# Designing a minibinder against a cyanobacterial transketolase

The site posed a mixed chemical problem: nonpolar side chains on β-strands lay beside loops carrying charges of both signs. A binder had to cover the greasy surface while compensating any polar groups it cut off from water. The target was a sequence annotated as transketolase from Cyanophyceae, and the binder was a helical protein of 85 residues. All structures and binding effects described here were computed, not measured.

Target sequence: MSFLTTFKTSSIILLSTFLAAPVIAHNVEISNDVAATFHITPNHNPQAGKSTQAWFALTRRGGASIPLSECNCALKVYAVPRSQTAQPVLNPPLKAINVEKYREIPGADIVFPQPGAYELEITGTAKDNSSFSPFKLTYSVNVGR

Starting binder: NALEEAKELFAEVIRNGGVLTESAKAEFRELLEKLSEEEYEEFLAAVLRRLEEWAAESDEAWVRSIFLRASVDEFLEEFREELAQ

Predicted complex (target, then binder):
């Protein structure tokens, strides 16, 4: 009699492997009732001295998109390590862009002055004072030469 | 047809908790490579509509839909790069 009852081991292995792959979740952050998916060109590997595009796909609880026109949004860039009293090294202006089926989302062109680690902080409040809560979301970026 | 099968496969991914498994990715590759560009755009529209509907169901669905959308975007980027070779 063979142990053909072991057919389920492959399923267990596949499930375990899949659950241990956390890479995608890192560029999604949630603050209160607002979530943002972050992207920065090229391929999350920007180079110092070169123009780089960042964008933030914002949604509110319930899944509705938050376009830039509905947000008092601001972007600040900090060098890492960041002290509690650190000032941003850049304050890129946000503009509405269309990308990857996202419409009118916050975007910015950034030129990082030096290679190194940075934190991008997007903050916002609802222009109508009610459709979503104030939020602050932070994303880590490594800038190469 | 491959378009309707791909839409149903995505609905099943959501019903199973919104995790894009390697097995599901393999099925998507087989179905999506058969689509015209027009059918592919219809599939994308259906995916976005389904995610929006799901996100509205509960707080948990909202959070899961964001992570599923990110997984889908990464998968579709990889798929389209593979086709361009």
């Amino acid at each position: 009699m063979s142990f053909l009852t072991t057919f389920k081991t492959s399923s267990i292995i596949l499930l375990s492997t899949f659950l241990a792959a956390p890479v995608i979740a890192h560029n999604v952050e949630i603050s209160n009732d607002v979530a943002a998916t972050f992207h920065i060109t090229p391929n999350h590997n920007p180079q110092a001295g070169k123009s780089t595009q960042a964008w933030f796909a914002l949604t509110r609880r319930g899944g509705a998109s938050i376009p830039l026109s509905e947000c008092n949004c601001a972007l600040k860039v900090y060098a890492v390590p960041r002290s509690q009293t650190a000032q941003p090294v850049l304050n890129p202006p946000l503009k509405a862009i269309n990308v990857e089926k996202y419409r009118e989302i916050p975007g910015a062109d950034i030129v990082f002055p030096q290679p190194g680690a940075y934190e991008l902080e997007i903050t916002g409040t609802a222009k109508d004072n009610s459709s979503f809560s104030p939020f602050k979301l932070t994303y880590s970026v490594n800038v190469g030469r | 047809n491959a378009l309707e099968e791909a839409k149903e496969l995505f609905a099943e991914v959501i019903r199973n908790g919104g995790v894009l498994t390697e097995s599901a990715k393999a099925e998507f590759r087989e179905l999506l490579e058969k689509l015209s560009e027009e059918e592919y755009e219809e599939f994308l529209a259906a995916v976005l509509r389904r995610l929006e509907e799901w996100a509205a169901e509960s707080d948990e669905a909202w959070v899961r839909s964001i992570f599923l959308r990110a997984s889908v975007d990464e998968f579709l980027e990889e798929f389209r790069e593979e086709l361009a070779q």

At the outset, the binder's fourth helix laid W62, V63, I66 and F67 across the target's nonpolar patch, flanked by D59 and R69. From the third helix, E41 and L48 reached target K101. Each round made replacements in the binder and was compared with the baseline, the best design up to that point.

## 1. W62→F and F67→M

With W62→F and F67→M, the binder was predicted to bind the target less avidly. In the baseline, W62 had nestled among target I30, D33, V34, A35, R60 and R61, hydrogen-bonding to T59 and the R60 backbone. Binder F67 had covered target A25 and V28. The variant could not be placed reliably, so its contacts were unknown. Losing the indole NH or the flat ring at 67 could each have contributed, and both replacements were dropped.

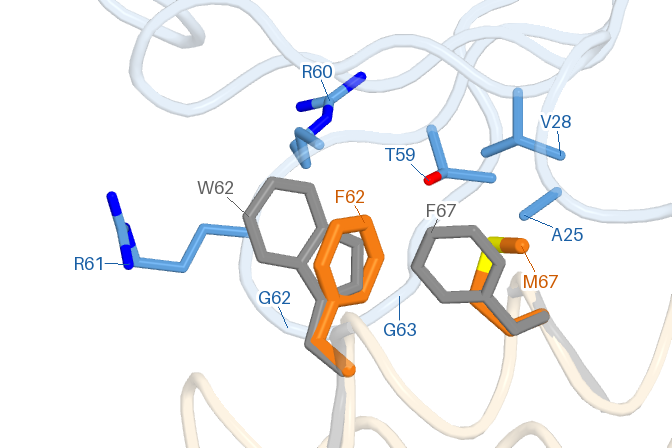
W62→F and F67→M laid onto the earlier pose, with old side chains in gray, new ones in orange and target residues, including A25, V28, T59 and R60, in blue. Each close-up shows one of several predicted models, with close polar atoms joined by dashes; the discussion ignores those that don't recur across predictions.

## 2. F79→W

The thing to know about F79→W was that it weakened the modelled interaction. F79, in the fourth helix, had made no lasting target contact, and the variant had no dependable pose. The larger ring may have disturbed the binder's own core, though the contacts offered no explanation. F79 stayed.

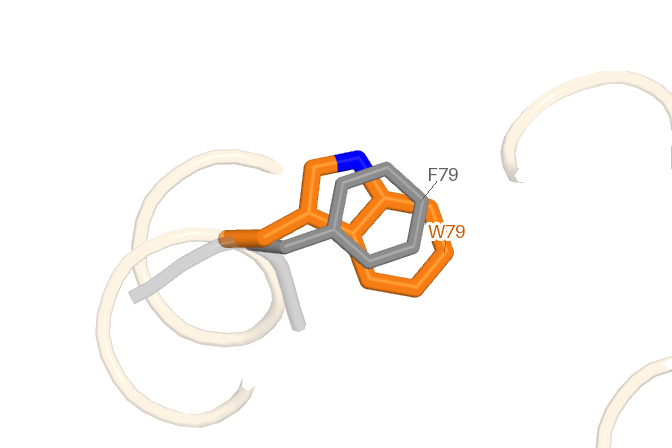
F79→W laid onto the earlier pose, with no target residue near enough to draw.

## 3. D59→L

What D59→L did, basically, was reduce predicted binding. D59 had lain against target R61 and formed a salt bridge with it. Leucine offers a guanidinium group neither charge nor a hydrogen-bond acceptor, which may be why no convincing complex emerged. The replacement was discarded.

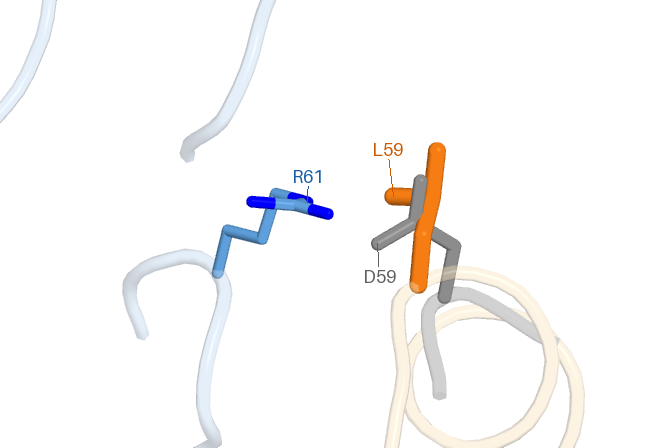
D59→L beside target R61.

## 4. V19→D

Computed binding deteriorated after V19→D. This binder loop residue had no persistent contact with the target, and the variant's placement was uncertain. The interface did not account for the loss, and valine was retained.

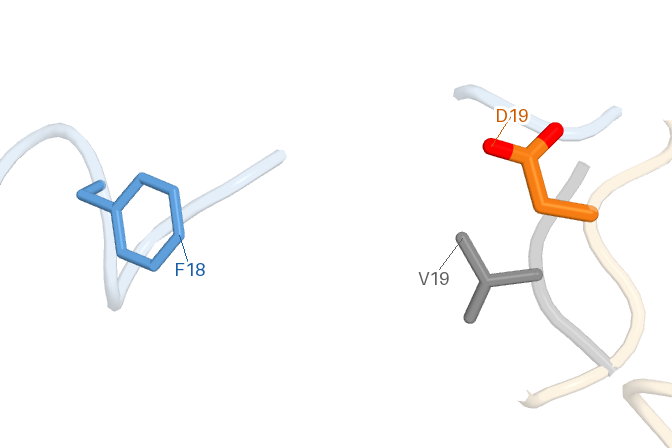
V19→D with target F18.

## 5. E52→R and F67→Y

With E52→R and F67→Y, the models suggested that the binder might well bind more avidly. E52, in the third helix, had not engaged the target, whereas the long arginine hydrogen-bonded to the backbone of target G62 and lay along G63 and A64. Exposed loop carbonyls are natural partners for arginine. Binder Y67 kept the contact with target V28 but lost that with A25. Neither replacement could be credited alone, and both entered the baseline.

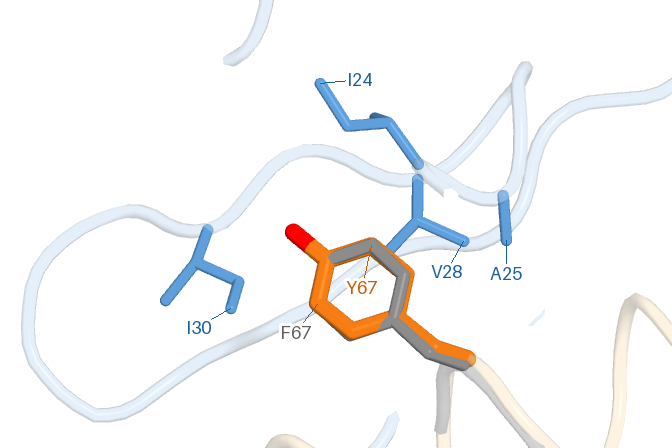
F67→Y among target I24, A25, V28 and I30.

## 6. I66→V

The notable thing about I66→V was that it strengthened the predicted interaction. Isoleucine had rested on target V28, while valine, one carbon smaller, met A35. Binder R69 also gained a hydrogen bond to target Y102. The shorter side chain perhaps let the helix sit more snugly on the strands. V66 was carried forward.

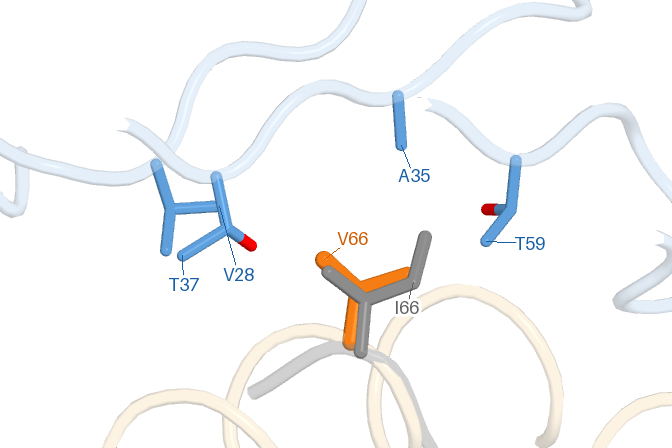
I66→V near target V28, A35, T37 and T59.

## 7. E81→Q

In essence, E81→Q left predicted binding about as it was. Neither residue held on to the target from this late position in the fourth helix. The pose shifted and binder W62 lost touch with target I30, with little apparent cost. The baseline was unchanged.

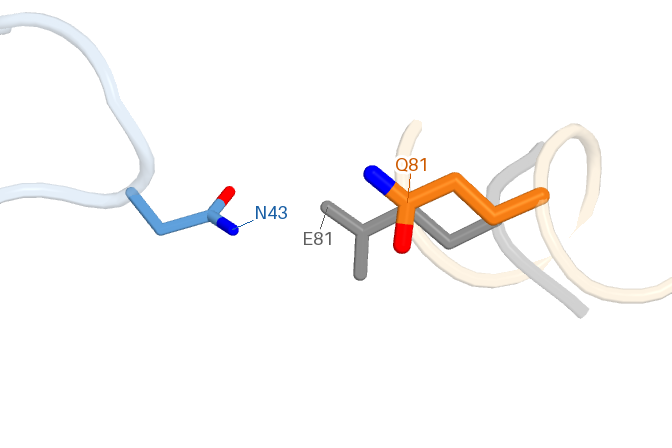
E81→Q with target N43.

## 8. W62→F and Y67→M

Modelled binding deteriorated sharply after W62→F and Y67→M. Phenylalanine occupied much the same pocket as tryptophan, but could not hydrogen-bond to target T59 or the R60 backbone. Methionine touched target V28 without reaching A25, which Y67 had contacted in this baseline.

The binder also shifted: its V66 met target T59, while its E41, L44 and L48 all lost target K101. Filling the pocket with a nonpolar ring was seemingly not enough, although the methionine might have shared the blame. Both replacements were rejected.

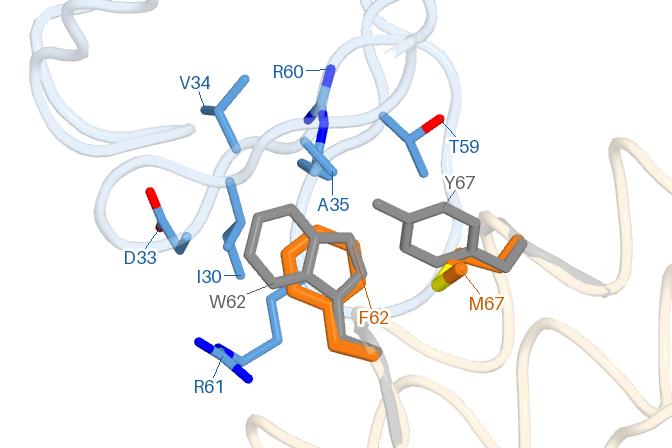
W62→F and Y67→M, with the old binder laid onto the new pose, near target I30, A35, T59, R60 and R61.

## 9. E74→D

With E74→D, the binder was expected to hold the target more tightly. Glutamate had found no stable partner from this spot on the fourth helix. Aspartate settled against target A25 and H26, hydrogen-bonding to both the backbone and side chain of H26. The charge was the same, so the gain probably came from a shorter, less flexible side chain positioning its carboxylate well. Binder L44 lost its contact with target K101, but D74 joined the baseline.

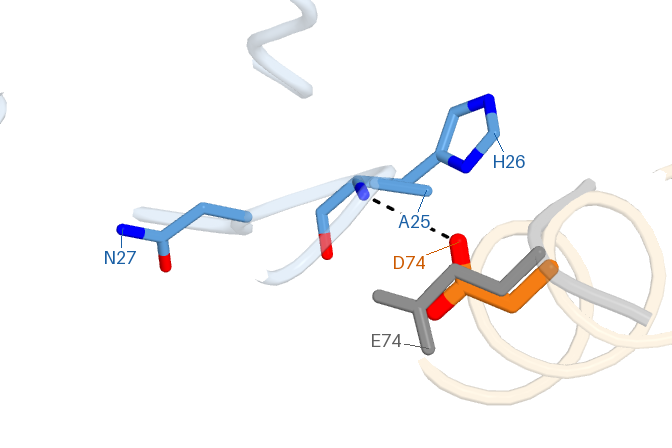
E74→D beside target A25, H26 and N27.

## 10. R69→Y and D74→T

The main point about R69→Y with D74→T was that the pair greatly weakened the computed interaction. R69 had leaned on target Y102 and hydrogen-bonded to it and to the E100 backbone, while D74 had held target A25 and H26. No trustworthy pose remained. Tyrosine lacks arginine's charge and multiple donors, and threonine lacks the carboxylate, so either could have been responsible. Neither was kept.

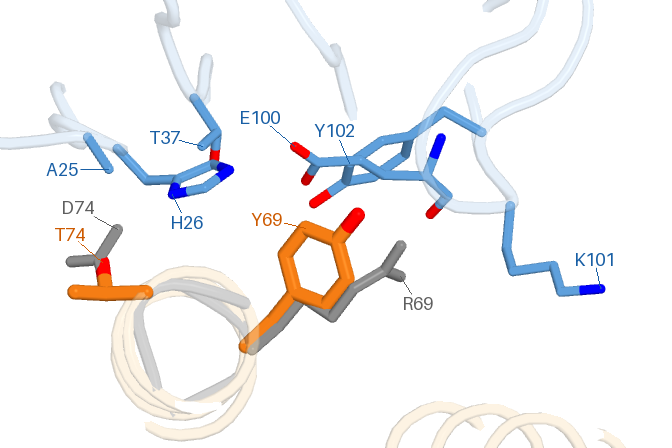
R69→Y and D74→T laid onto the earlier pose, near target A25, H26, E100 and Y102.

## 11. A55→K

What A55→K did was cut predicted binding severely. The alanine, in the third helix, had only grazed target G62 and G63, and the lysine variant could not be docked with confidence. There was probably too little room for a long, charged side chain against that loop. A55 stayed.

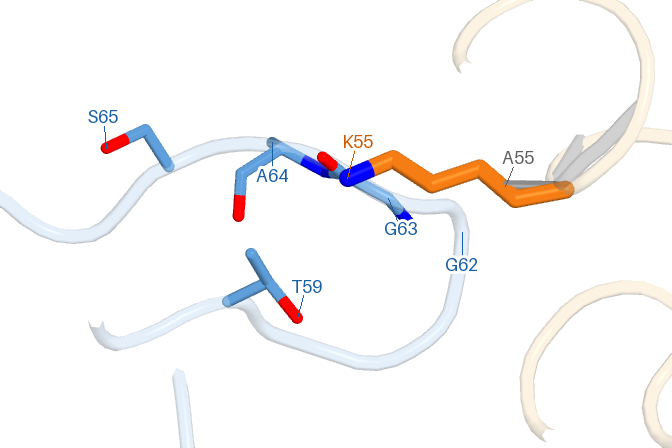
A55→K laid onto the earlier pose, beside target G62, G63 and A64.

## 12. L44→E and D59→N

Predicted binding improved after L44→E and D59→N. Leucine had just brushed target K101, whereas glutamate lay against it and formed a salt bridge. Asparagine stayed alongside target R61, exchanging the salt bridge for a hydrogen bond. Together with round 3, this suggested that position 59 needed a polar group but not necessarily a charge. The two effects were not separated, and both replacements were adopted.

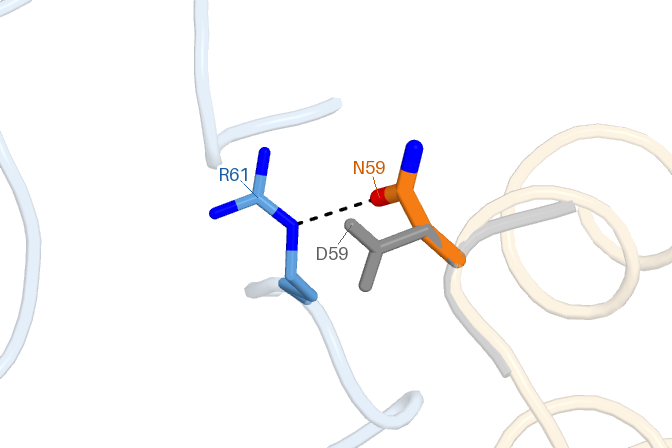
D59→N beside target R61.

## 13. L48→Y

With L48→Y, the binder was predicted to bind far less avidly. Tyrosine still touched target K101, as leucine had. However, binder E44 no longer nestled against that lysine, and binder R69 lost its hydrogen bond to the target's E100 backbone. The bulkier ring may have nudged this loop away from its partners. L48 was retained.

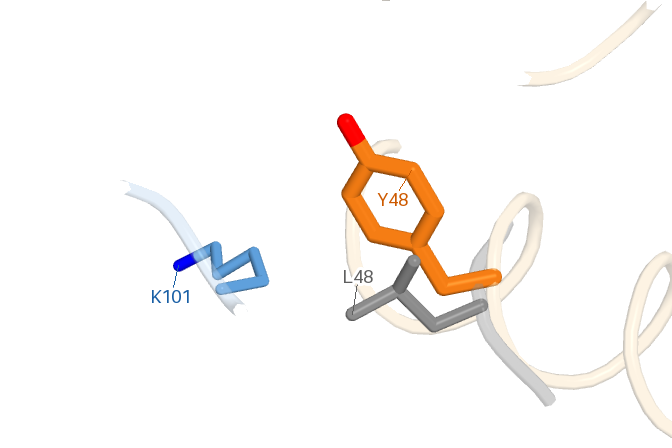
L48→Y beside target K101.

## 14. V63→I

The point to note about V63→I was that it left the modelled interaction essentially alone. Both β-branched side chains rested on target I30, so the extra carbon appeared to be tolerated without adding anything. The baseline kept valine.

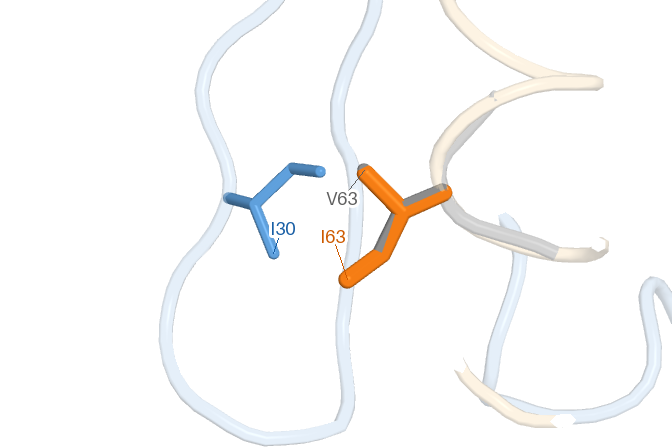
V63→I beside target I30.

## 15. L48→Y and W54→F

Put simply, L48→Y with W54→F greatly reduced expected binding. Y48 again touched target K101, and position 54, also in the third helix, had no regular target contact before or after. Binder E41 lost its salt bridge to K101, R69 its bond to the target's E100 backbone, and D73 its contact with target H26. Tyrosine alone had caused a large predicted loss in round 13, so the role of F54 was unclear. Both were dropped.

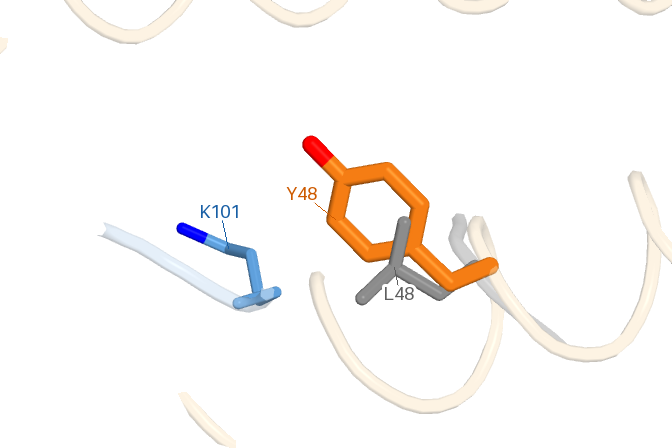
L48→Y next to target K101.

## 16. E5→Q and E33→S

Computed binding remained comparable after E5→Q and E33→S. These positions, in the first and second helices, had no sustained target contact in either design. Binder Y67 picked up a contact with target I30 without evident benefit, and the baseline stood.

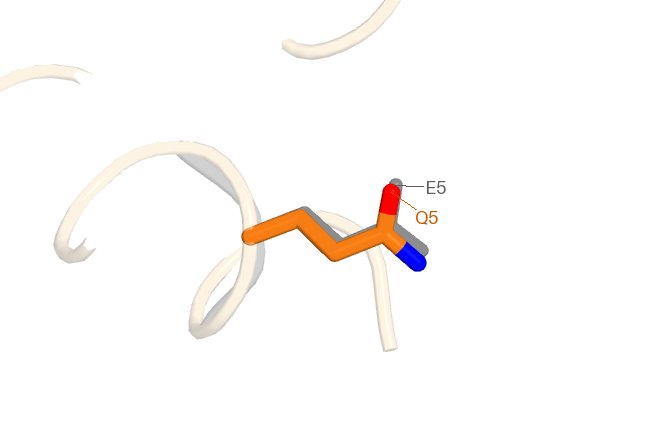
E5→Q, with no target residue close enough to show.

## 17. E44→M

With E44→M, the binder was expected to bind much as before. Methionine lay against target K101 without the salt bridge, and binder A70 and D74 lost their close packing with target H26. Contact with the lysine's hydrocarbon stem may have sufficed, so charge at 44 seemed optional. With no clear gain, E44 stayed.

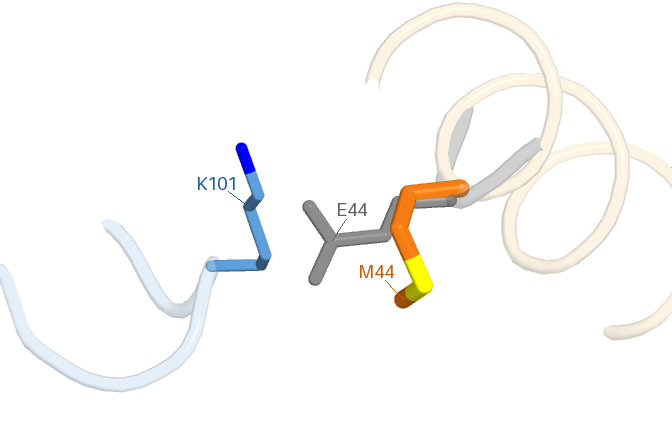
E44→M beside target K101, with the old binder laid onto the new pose.

## 18. L51→A

The thing to know about L51→A was that it greatly weakened the predicted interaction. Neither residue made a lasting target contact from this third-helix position, but binder R69 traded its hydrogen bond to the target's E100 backbone for one to Y102. Leucine may have braced the helices internally, something the interface contacts could not establish. The replacement was rejected.

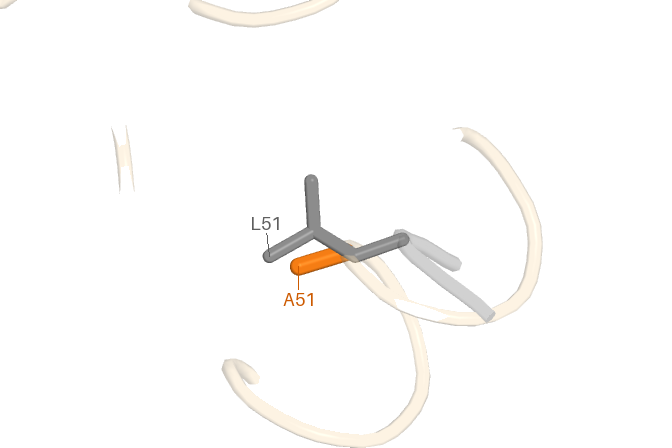
L51→A, with no target residue within drawing range.

## The resulting design

The best design was the one from round 12, carrying L44→E, E52→R, D59→N, I66→V, F67→Y and E74→D. It was predicted to bind far better than the starting binder, with a confidently modelled interface. In that model, binder V66 touched both V28 and A35 of the target, and binder E77 hydrogen-bonded to target H39 and H44. The contacts R52 had made in round 5 were not evident.

Final binder: NALEEAKELFAEVIRNGGVLTESAKAEFRELLEKLSEEEYEEFEAAVLRRLREWAAESNEAWVRSVYLRASVDDFLEEFREELAQ

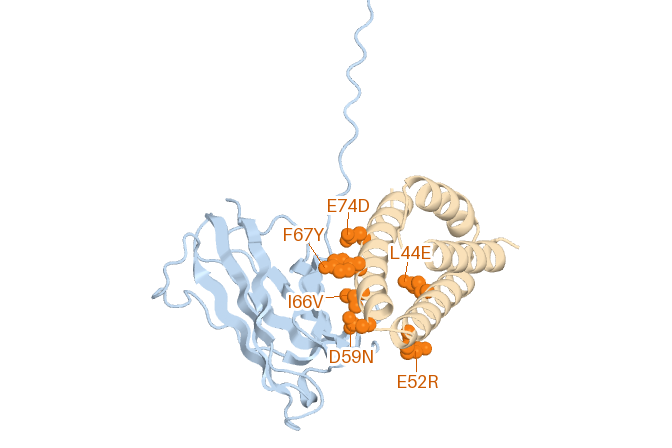
The final complex, with the target in pale blue, the binder in pale orange and side chains that differ from the start as orange spheres.

## What the predictions favored

The predictions favored a nonpolar center on the binder's fourth helix. Tryptophan at 62 filled the pocket and hydrogen-bonded to target T59 and R60, and an aromatic ring at 67 covered target V28, although neither position was varied alone. Valine was preferred to isoleucine at 66, while either served at 63.

Around that center, the models favored well-placed polar groups: aspartate at 74 for target A25 and H26, arginine at 69 for E100 and Y102, and asparagine or aspartate at 59 for R61. Target K101 was best accommodated by binder E41, leucine at 48, and glutamate or methionine at 44.

The replacements to avoid, by these predictions, were bulky ones at 48 and 55, leucine at 59, and the paired changes that removed W62 or R69. Positions without steady target contacts were not automatically free to change: replacements at 5, 33 and 81 were tolerated, but V19→D, F79→W and especially L51→A all lowered predicted binding.